# Fitting a helical minibinder to a winged helix domain

How can a binder cover exposed hydrophobic side chains while accommodating the charged groups beside them? Burying nonpolar surface is favorable, but stripping water from a charge is costly unless a polar partner replaces it. This site on the ArnR1-like winged helix-turn-helix domain-containing protein of Candidatus Methanomassiliicoccus intestinalis presents both kinds of surface.

Target sequence: MSESIELCIARYLLSAQQNGQTVLSVSLITHIRHELYSMDELLTALYSLEKQNYIRSTRDRWSITQKGIDHFFRIGDE

Starting minibinder, 79 residues: PSDEEILRRIEESRRRYKKKFAKEGDGELAEIAISLLRGAGYERFLRVAKESPEKKKRILEIAEEIFEEYERIYRELTQ

Folding the sequences together gives this model.
């Protein structure tokens, strides 16, 4: 049961990046808010991820950084 | 619909909500909420929230209200 909000955010952003895309803030929030997280929890998670340089925002868009990919998905030989 | 059309509709909504909340005396709190929803201003939010739990709660309520409108716009345009 232990999937964190941070992993949910990172996975969604990674999926978009695989298609060369950044994610609109409204799209990210809509997807993650799907009933289980308060606004406070979501905004706290976004701030924490950005402060650690795992994700990046630019005017209504979010993307995952290489540091974030390495951290959440343990890039290996595959 | 393009991301630009979605953002245009969202920006129109932002302007309307800024005016609404300014008239109600919550203009500063609404500016913080809008910034948070676009991915900015969390440090300002934390500072206010530390000083006043009541303002924290109000900012989050405003953010929720504004986001419900953004979500409607997004879903209507993207299905």
């Amino acid at each position: 049961m232990s999937e964190s909000i941070e992993l949910c955010i990172a996975r969604y952003l990674l999926s978009a990046q695989q298609n060369g895309q950044t994610v609109l803030s409204v799209s990210l929030i809509t997807h993650i808010r799907h009933e289980l997280y308060s606004m406070d929890e979501l905004l706290t998670a976004l701030y924490s991820l950005e402060k650690q340089n795992y994700i990046r925002s630019t005017r209504d868009r979010w993307s995952i950084t290489q540091k974030g990919i390495d951290h959440f998905f343990r890039i290996g030989d595959e | 619909p393009s991301d630009e059309e979605i953002l245009r509709r969202i920006e129109e909504s932002r302007r309307r909500y800024k005016k609404k909340f300014a008239k109600e005396g919550d203009g500063e709190l609404a500016e913080i909420a809008i910034s948070l929803l676009r991915g900015a201003g969390y440090e300002r939010f934390l500072r206010v929230a530390k000083e006043s739990p009541e303002k924290k709660k109000r900012i989050l309520e405003i953010a929720e209200e504004i986001f419900e409108e953004y979500e409607r716009i997004y879903r209507e345009l993207t299905q």

All structures and binding outcomes here are computed predictions, not measurements. Each step mutates the parent, meaning the best binder so far.

## Helices 1, 3 and 4 against the target

The first step, p.Tyr74Glu, reduces predicted binding. In binder helix 4, Tyr74 lies against target Val26, Ser27 and Thr30 and hydrogen-bonds to Ser27. Glutamate keeps that bond but loses Thr30, suggesting that a hydrogen bond cannot replace the ring's broad surface.

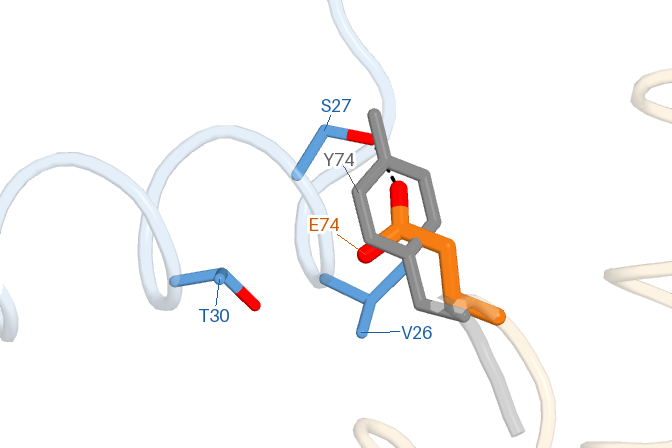
The p.Tyr74Glu site, with the old side chain in gray, the new one in orange, and target Val26, Ser27 and Thr30 in blue. Throughout, dashed lines are the polar contacts of just the one model drawn; the discussion ignores those that don't recur across predictions.

With p.Asp3Trp in helix 1, the modelled interaction gets much weaker. Aspartate touches target Leu24 and Arg61, forming a salt bridge with the arginine. Tryptophan retains only Leu24, so its bulk apparently cannot make up for the lost polar pairing.

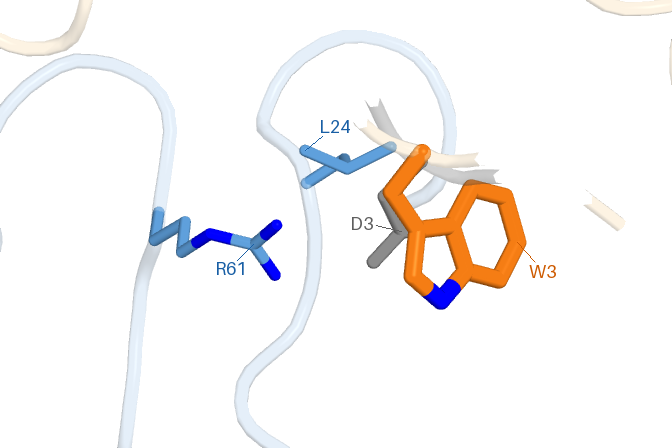
Mutation p.Asp3Trp beside target Leu24 and Arg61.

In helix 3, p.Tyr42Thr reduces predicted binding. Tyrosine spans target Leu43, Thr44 and Tyr47 and hydrogen-bonds to Thr44. Threonine reaches only Tyr47 and is probably too short to cover this face of the target helix.

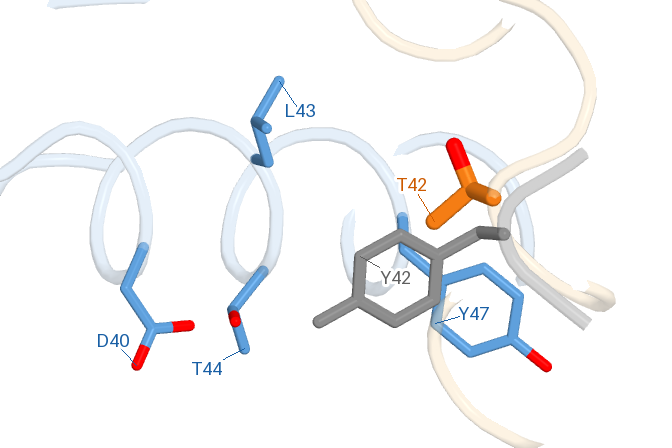
Mutation p.Tyr42Thr with target Asp40, Leu43, Thr44 and Tyr47.

Back in helix 4, p.Tyr74Trp leaves predicted binding about the same, and the parent stays. Tryptophan covers target Val26, Ser27 and Thr30 as tyrosine does, but without the hydrogen bond to Ser27. That bond seems dispensable when an aromatic ring remains.

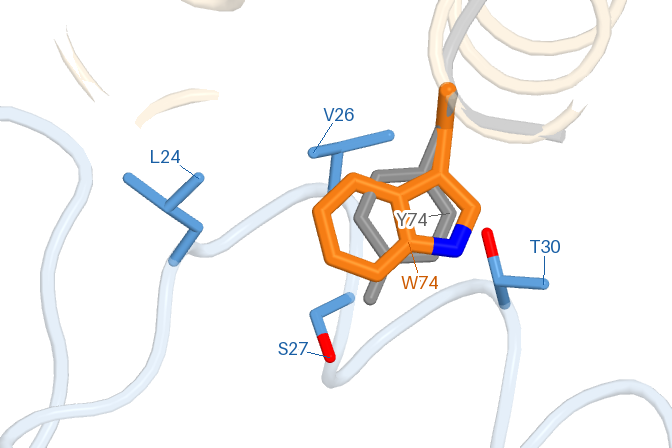
Target Leu24, Val26, Ser27 and Thr30 around p.Tyr74Trp.

The next step, p.Ile6Asn in helix 1, greatly weakens the modelled interaction. Isoleucine rests against target Leu24, whereas asparagine finds no lasting partner. Binder Glu11 also comes near the similarly charged target Asp60. Lost hydrophobic packing is the likely cost, perhaps compounded by repulsion.

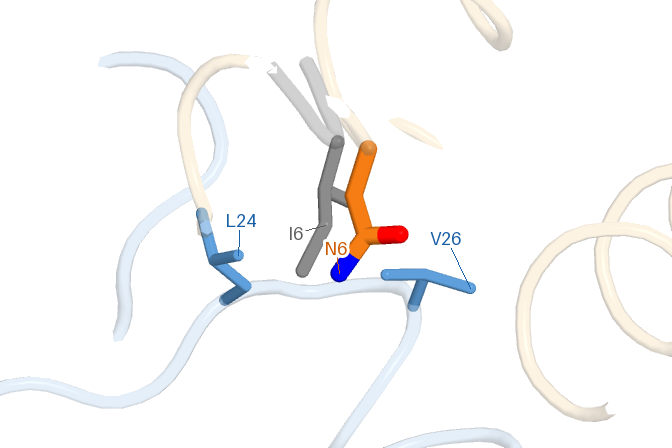
Mutation p.Ile6Asn near target Leu24 and Val26.

## The binder's periphery and helix 4

Predicted binding is essentially unchanged by p.Arg15Glu, which is not retained. Neither side chain at this helix 1 position steadily contacts the target, which may explain why charge reversal is tolerated. Elsewhere, binder Arg75 gains a hydrogen bond to target His34.

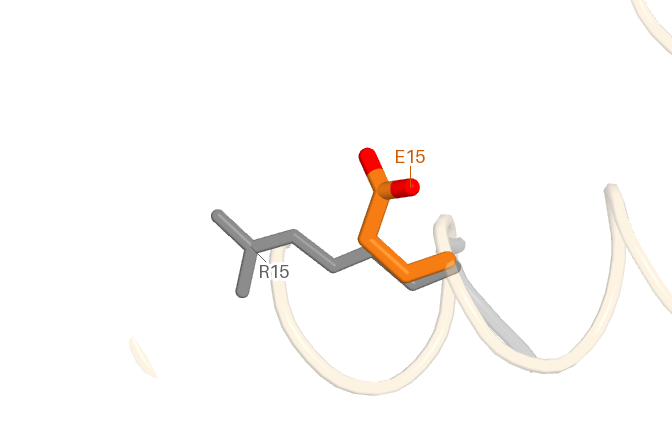
Mutation p.Arg15Glu, with no target residue close enough to draw.

At the binder's N-terminus, p.Pro1Ser improves predicted binding and is carried forward. Neither proline nor serine has a steady target contact. The bond from binder Arg75 to target His34 appears again, but it brought no benefit in the previous step, so the contacts do not explain this gain.

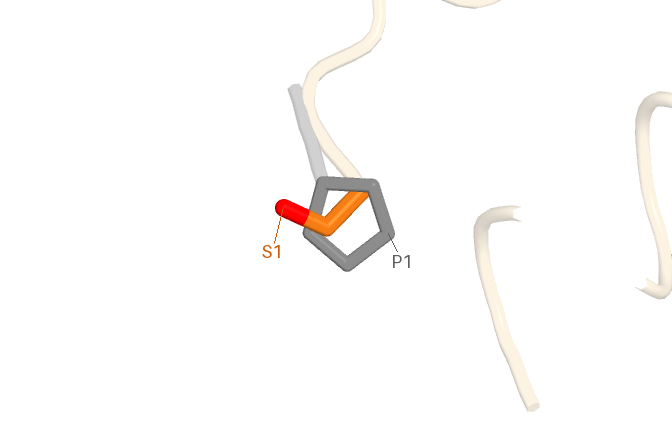
Mutation p.Pro1Ser, with no target residue within drawing range.

On this new parent, p.Tyr74Met weakens the modelled interaction. Tyrosine here touches target Val26 and Ser27 and hydrogen-bonds to the latter. Methionine touches both, plus Thr30, but lacks the bond. Binder Glu71 also loses target Thr30, and binder Arg75 loses target His34. A flexible chain appears to be a poor substitute for a flat ring.

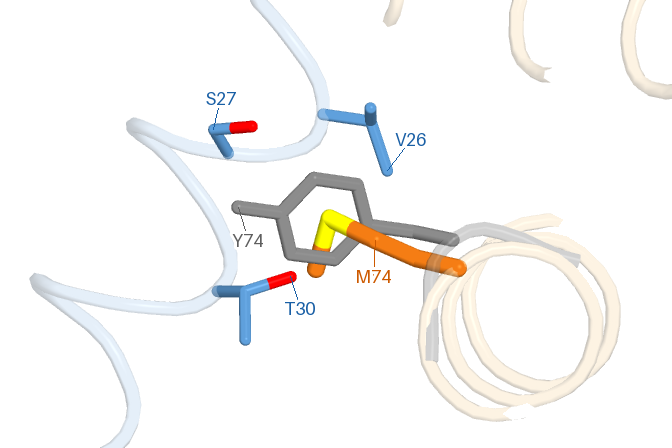
Mutation p.Tyr74Met beside target Val26, Ser27 and Thr30.

In helix 3, p.Arg47Glu makes little difference to predicted binding and is set aside. Neither residue engages the target consistently. Binder Tyr42 regains packing and a hydrogen bond with target Thr44, while binder Arg75 loses its bond to target His34, with no evident net effect.

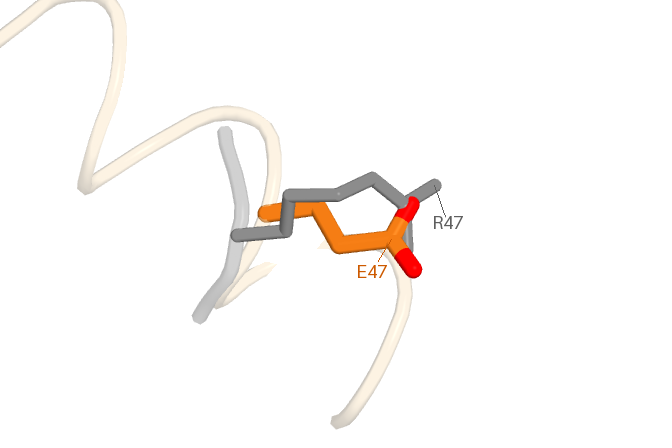
Mutation p.Arg47Glu, with no target residue near enough to show.

With p.Tyr74His, the modelled interaction holds steady, and the parent keeps tyrosine. Histidine preserves the packing against target Val26 and Ser27 and the hydrogen bond to Ser27. Binder Glu71 and Arg75 lose the same contacts as with methionine, so those losses alone are unlikely to explain methionine's result.

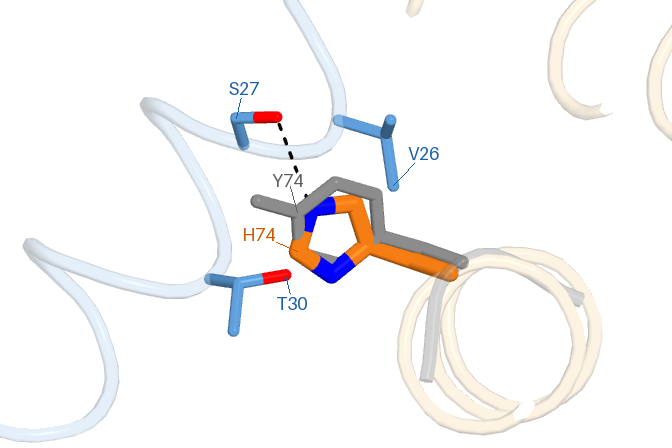
Target Val26, Ser27 and Thr30 around p.Tyr74His.

## Around target Met39, Val26 and Leu24

In binder helix 2, p.Leu37Gly sharply reduces predicted binding. Leucine sits against target Met39, while glycine only grazes target Ser25 and Asp60. Binder Arg38 also loses its salt bridge to target Asp60, and binder Phe67 loses target Val26 and Thr30. Removing the side chain and freeing the backbone probably unsettles the surrounding packing.

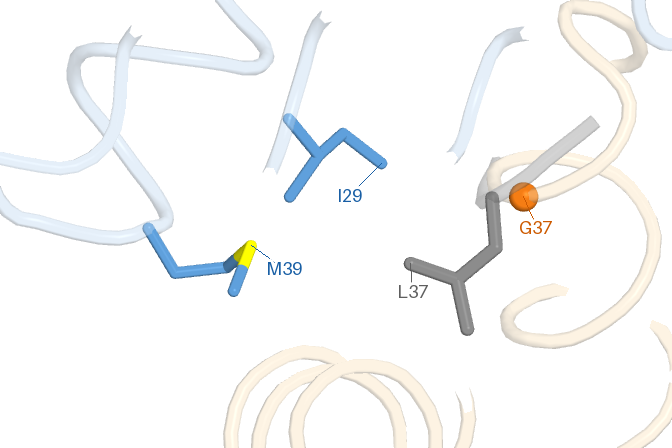
Mutation p.Leu37Gly with target Ile29 and Met39.

In helix 4, p.Tyr70Glu strengthens the modelled interaction and joins Ser1 in the parent. Both tyrosine and glutamate merely brush target Val26, and the bond between binder Arg75 and target His34 disappears. These contacts offer no clear reason for the improvement.

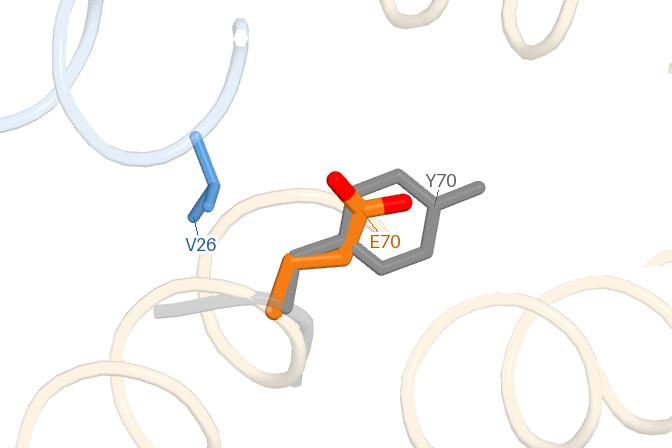
Mutation p.Tyr70Glu near target Val26.

Reversing a helix 1 charge with p.Asp3Lys leaves predicted binding roughly unchanged, so aspartate stays. Lysine still touches target Leu24, but places a positive charge near target Arg61 where the salt bridge was. It also hydrogen-bonds to target Gln21 and the backbone of target Thr22. These new bonds plausibly supply compensation that tryptophan lacked.

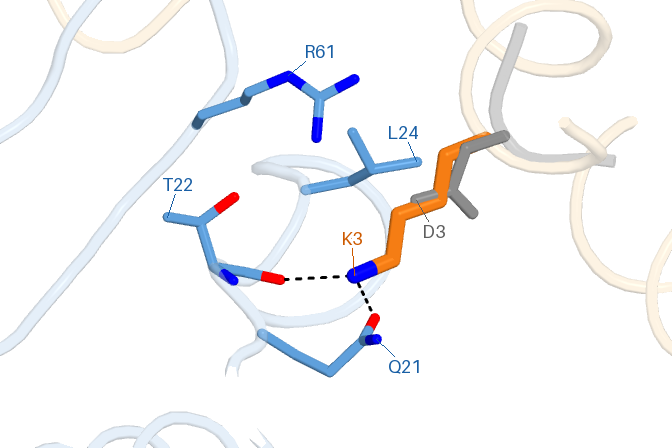
Mutation p.Asp3Lys among target Gln21, Thr22, Leu24 and Arg61.

Repeated on the current parent, p.Tyr74Trp again has little effect on predicted binding and is not adopted. Tryptophan keeps contact with target Val26 and Ser27, gives up the hydrogen bond, and adds target Thr30. This fits a preference for an aromatic surface here.

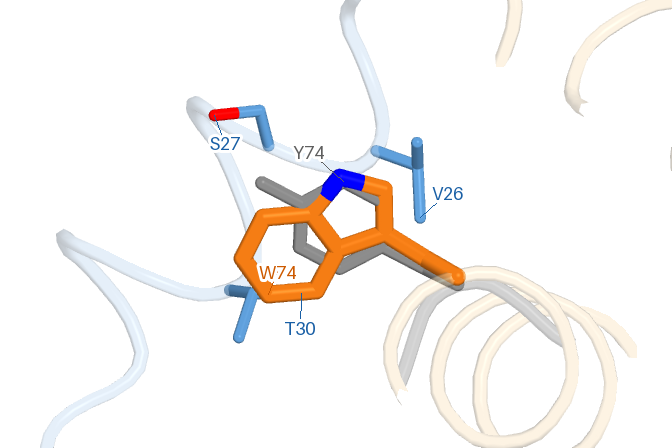
Mutation p.Tyr74Trp beside target Val26, Ser27 and Thr30.

## Along the target's helices

The modelled interaction is about as strong after p.Glu43Asn in binder helix 3, and the parent stands. Glutamate both leans against target Tyr47 and hydrogen-bonds to it. The shorter, neutral asparagine keeps only the bond, suggesting that neither the charge nor the extra packing is essential.

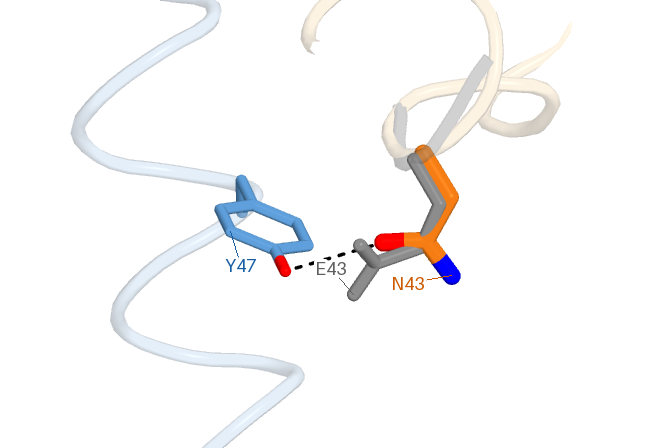
Mutation p.Glu43Asn next to target Tyr47.

In helix 4, p.Glu71Met leaves predicted binding much as it was and is not carried forward. Both side chains lie against target Thr30. This contact probably relies on the carbon chain they share more than on the carboxylate.

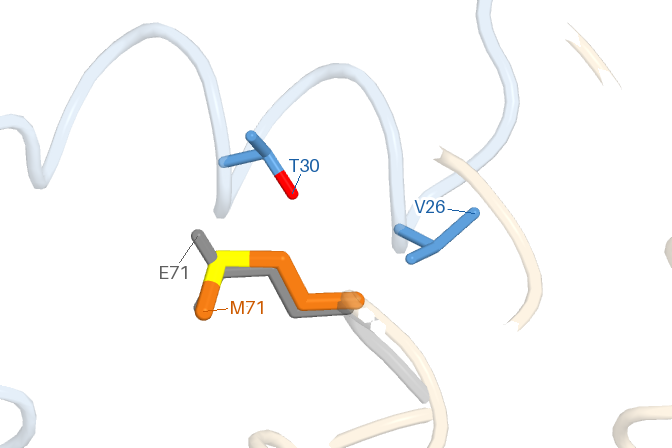
Target Val26 and Thr30 near p.Glu71Met.

Earlier in that helix, p.Leu60Phe reduces predicted binding. Leucine contacts target Asp40, and phenylalanine extends to target Leu43 as well. Binder Tyr74 gains target Thr30, but binder Tyr42 loses target Leu43 and Trp62, and binder Glu43 no longer packs against target Tyr47. The larger ring may be crowding helix 3 out of position.

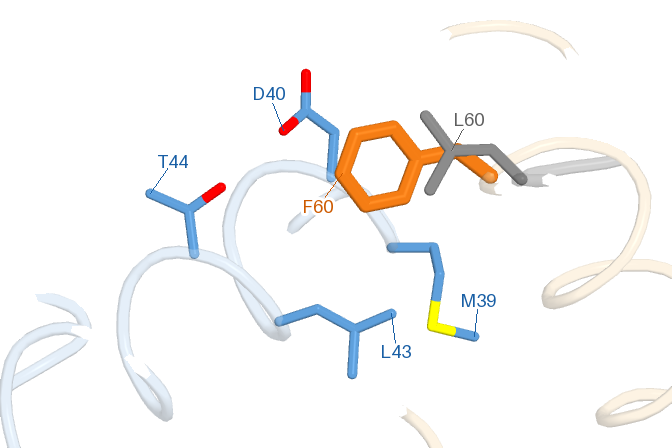
Mutation p.Leu60Phe with target Met39, Asp40, Leu43 and Thr44.

With p.Leu37Gln in helix 2, the modelled interaction gets weaker. In this parent, leucine makes only glancing contact with target Ser25, Ile29, Met39 and Asp60. Glutamine brings a backbone hydrogen bond with target Ser25, while binder Tyr42 loses target Trp62. Together with glycine's result, this suggests that leucine's nonpolar bulk supports the local fit even when its direct contacts are light.

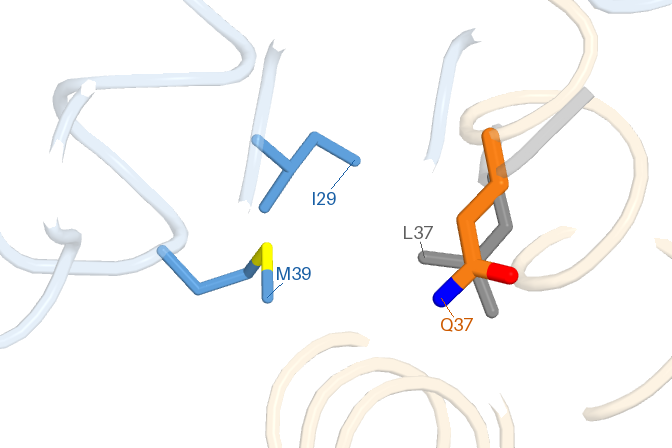
Mutation p.Leu37Gln near target Ile29 and Met39.

## The whole interface

The best design is p.Pro1Ser/p.Tyr70Glu. Its predicted binding is greatly improved over the start and its interface is modelled with confidence, although neither mutation makes a substantial target contact.

Final sequence: SSDEEILRRIEESRRRYKKKFAKEGDGELAEIAISLLRGAGYERFLRVAKESPEKKKRILEIAEEIFEEEERIYRELTQ

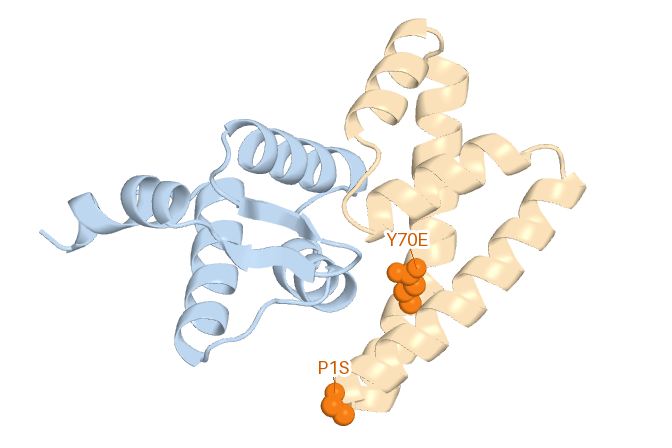
The final complex, with the target in pale blue, the binder in pale orange, and the side chains changed by p.Pro1Ser/p.Tyr70Glu as orange spheres.

The predictions favor hydrophobic side chains of the right size: binder Ile6 against target Leu24, binder Leu37 near target Met39, and leucine over phenylalanine at binder position 60. They favor tyrosine over threonine at binder position 42, facing target Leu43 and Tyr47. Over target Val26 and Ser27, binder position 74 does best with an aromatic ring, whether tyrosine, tryptophan or histidine. Binder position 3 suits a side chain that finds polar partners, as aspartate and lysine do, while positions 43 and 71 each tolerate an uncharged replacement.

The final model also places binder Leu7, Ile10, Leu36, Leu46 and Phe67 against nonpolar target surface. Binder Arg14, Lys56 and Glu64 form salt bridges with target Asp60, Asp40 and Arg33, respectively, and the backbones of binder Arg38 and Gly39 hydrogen-bond to target Asp60 and Ser57. None of these positions is mutated here, so their importance is inferred from structure alone.

The predictions argue against polar replacements for binder Ile6 or Leu37, glycine at 37, tryptophan at 3, added bulk at 60, and removing the rings at 42 or 74. They favor a binder that keeps its nonpolar packing intact and offers polar partners to the charges around it.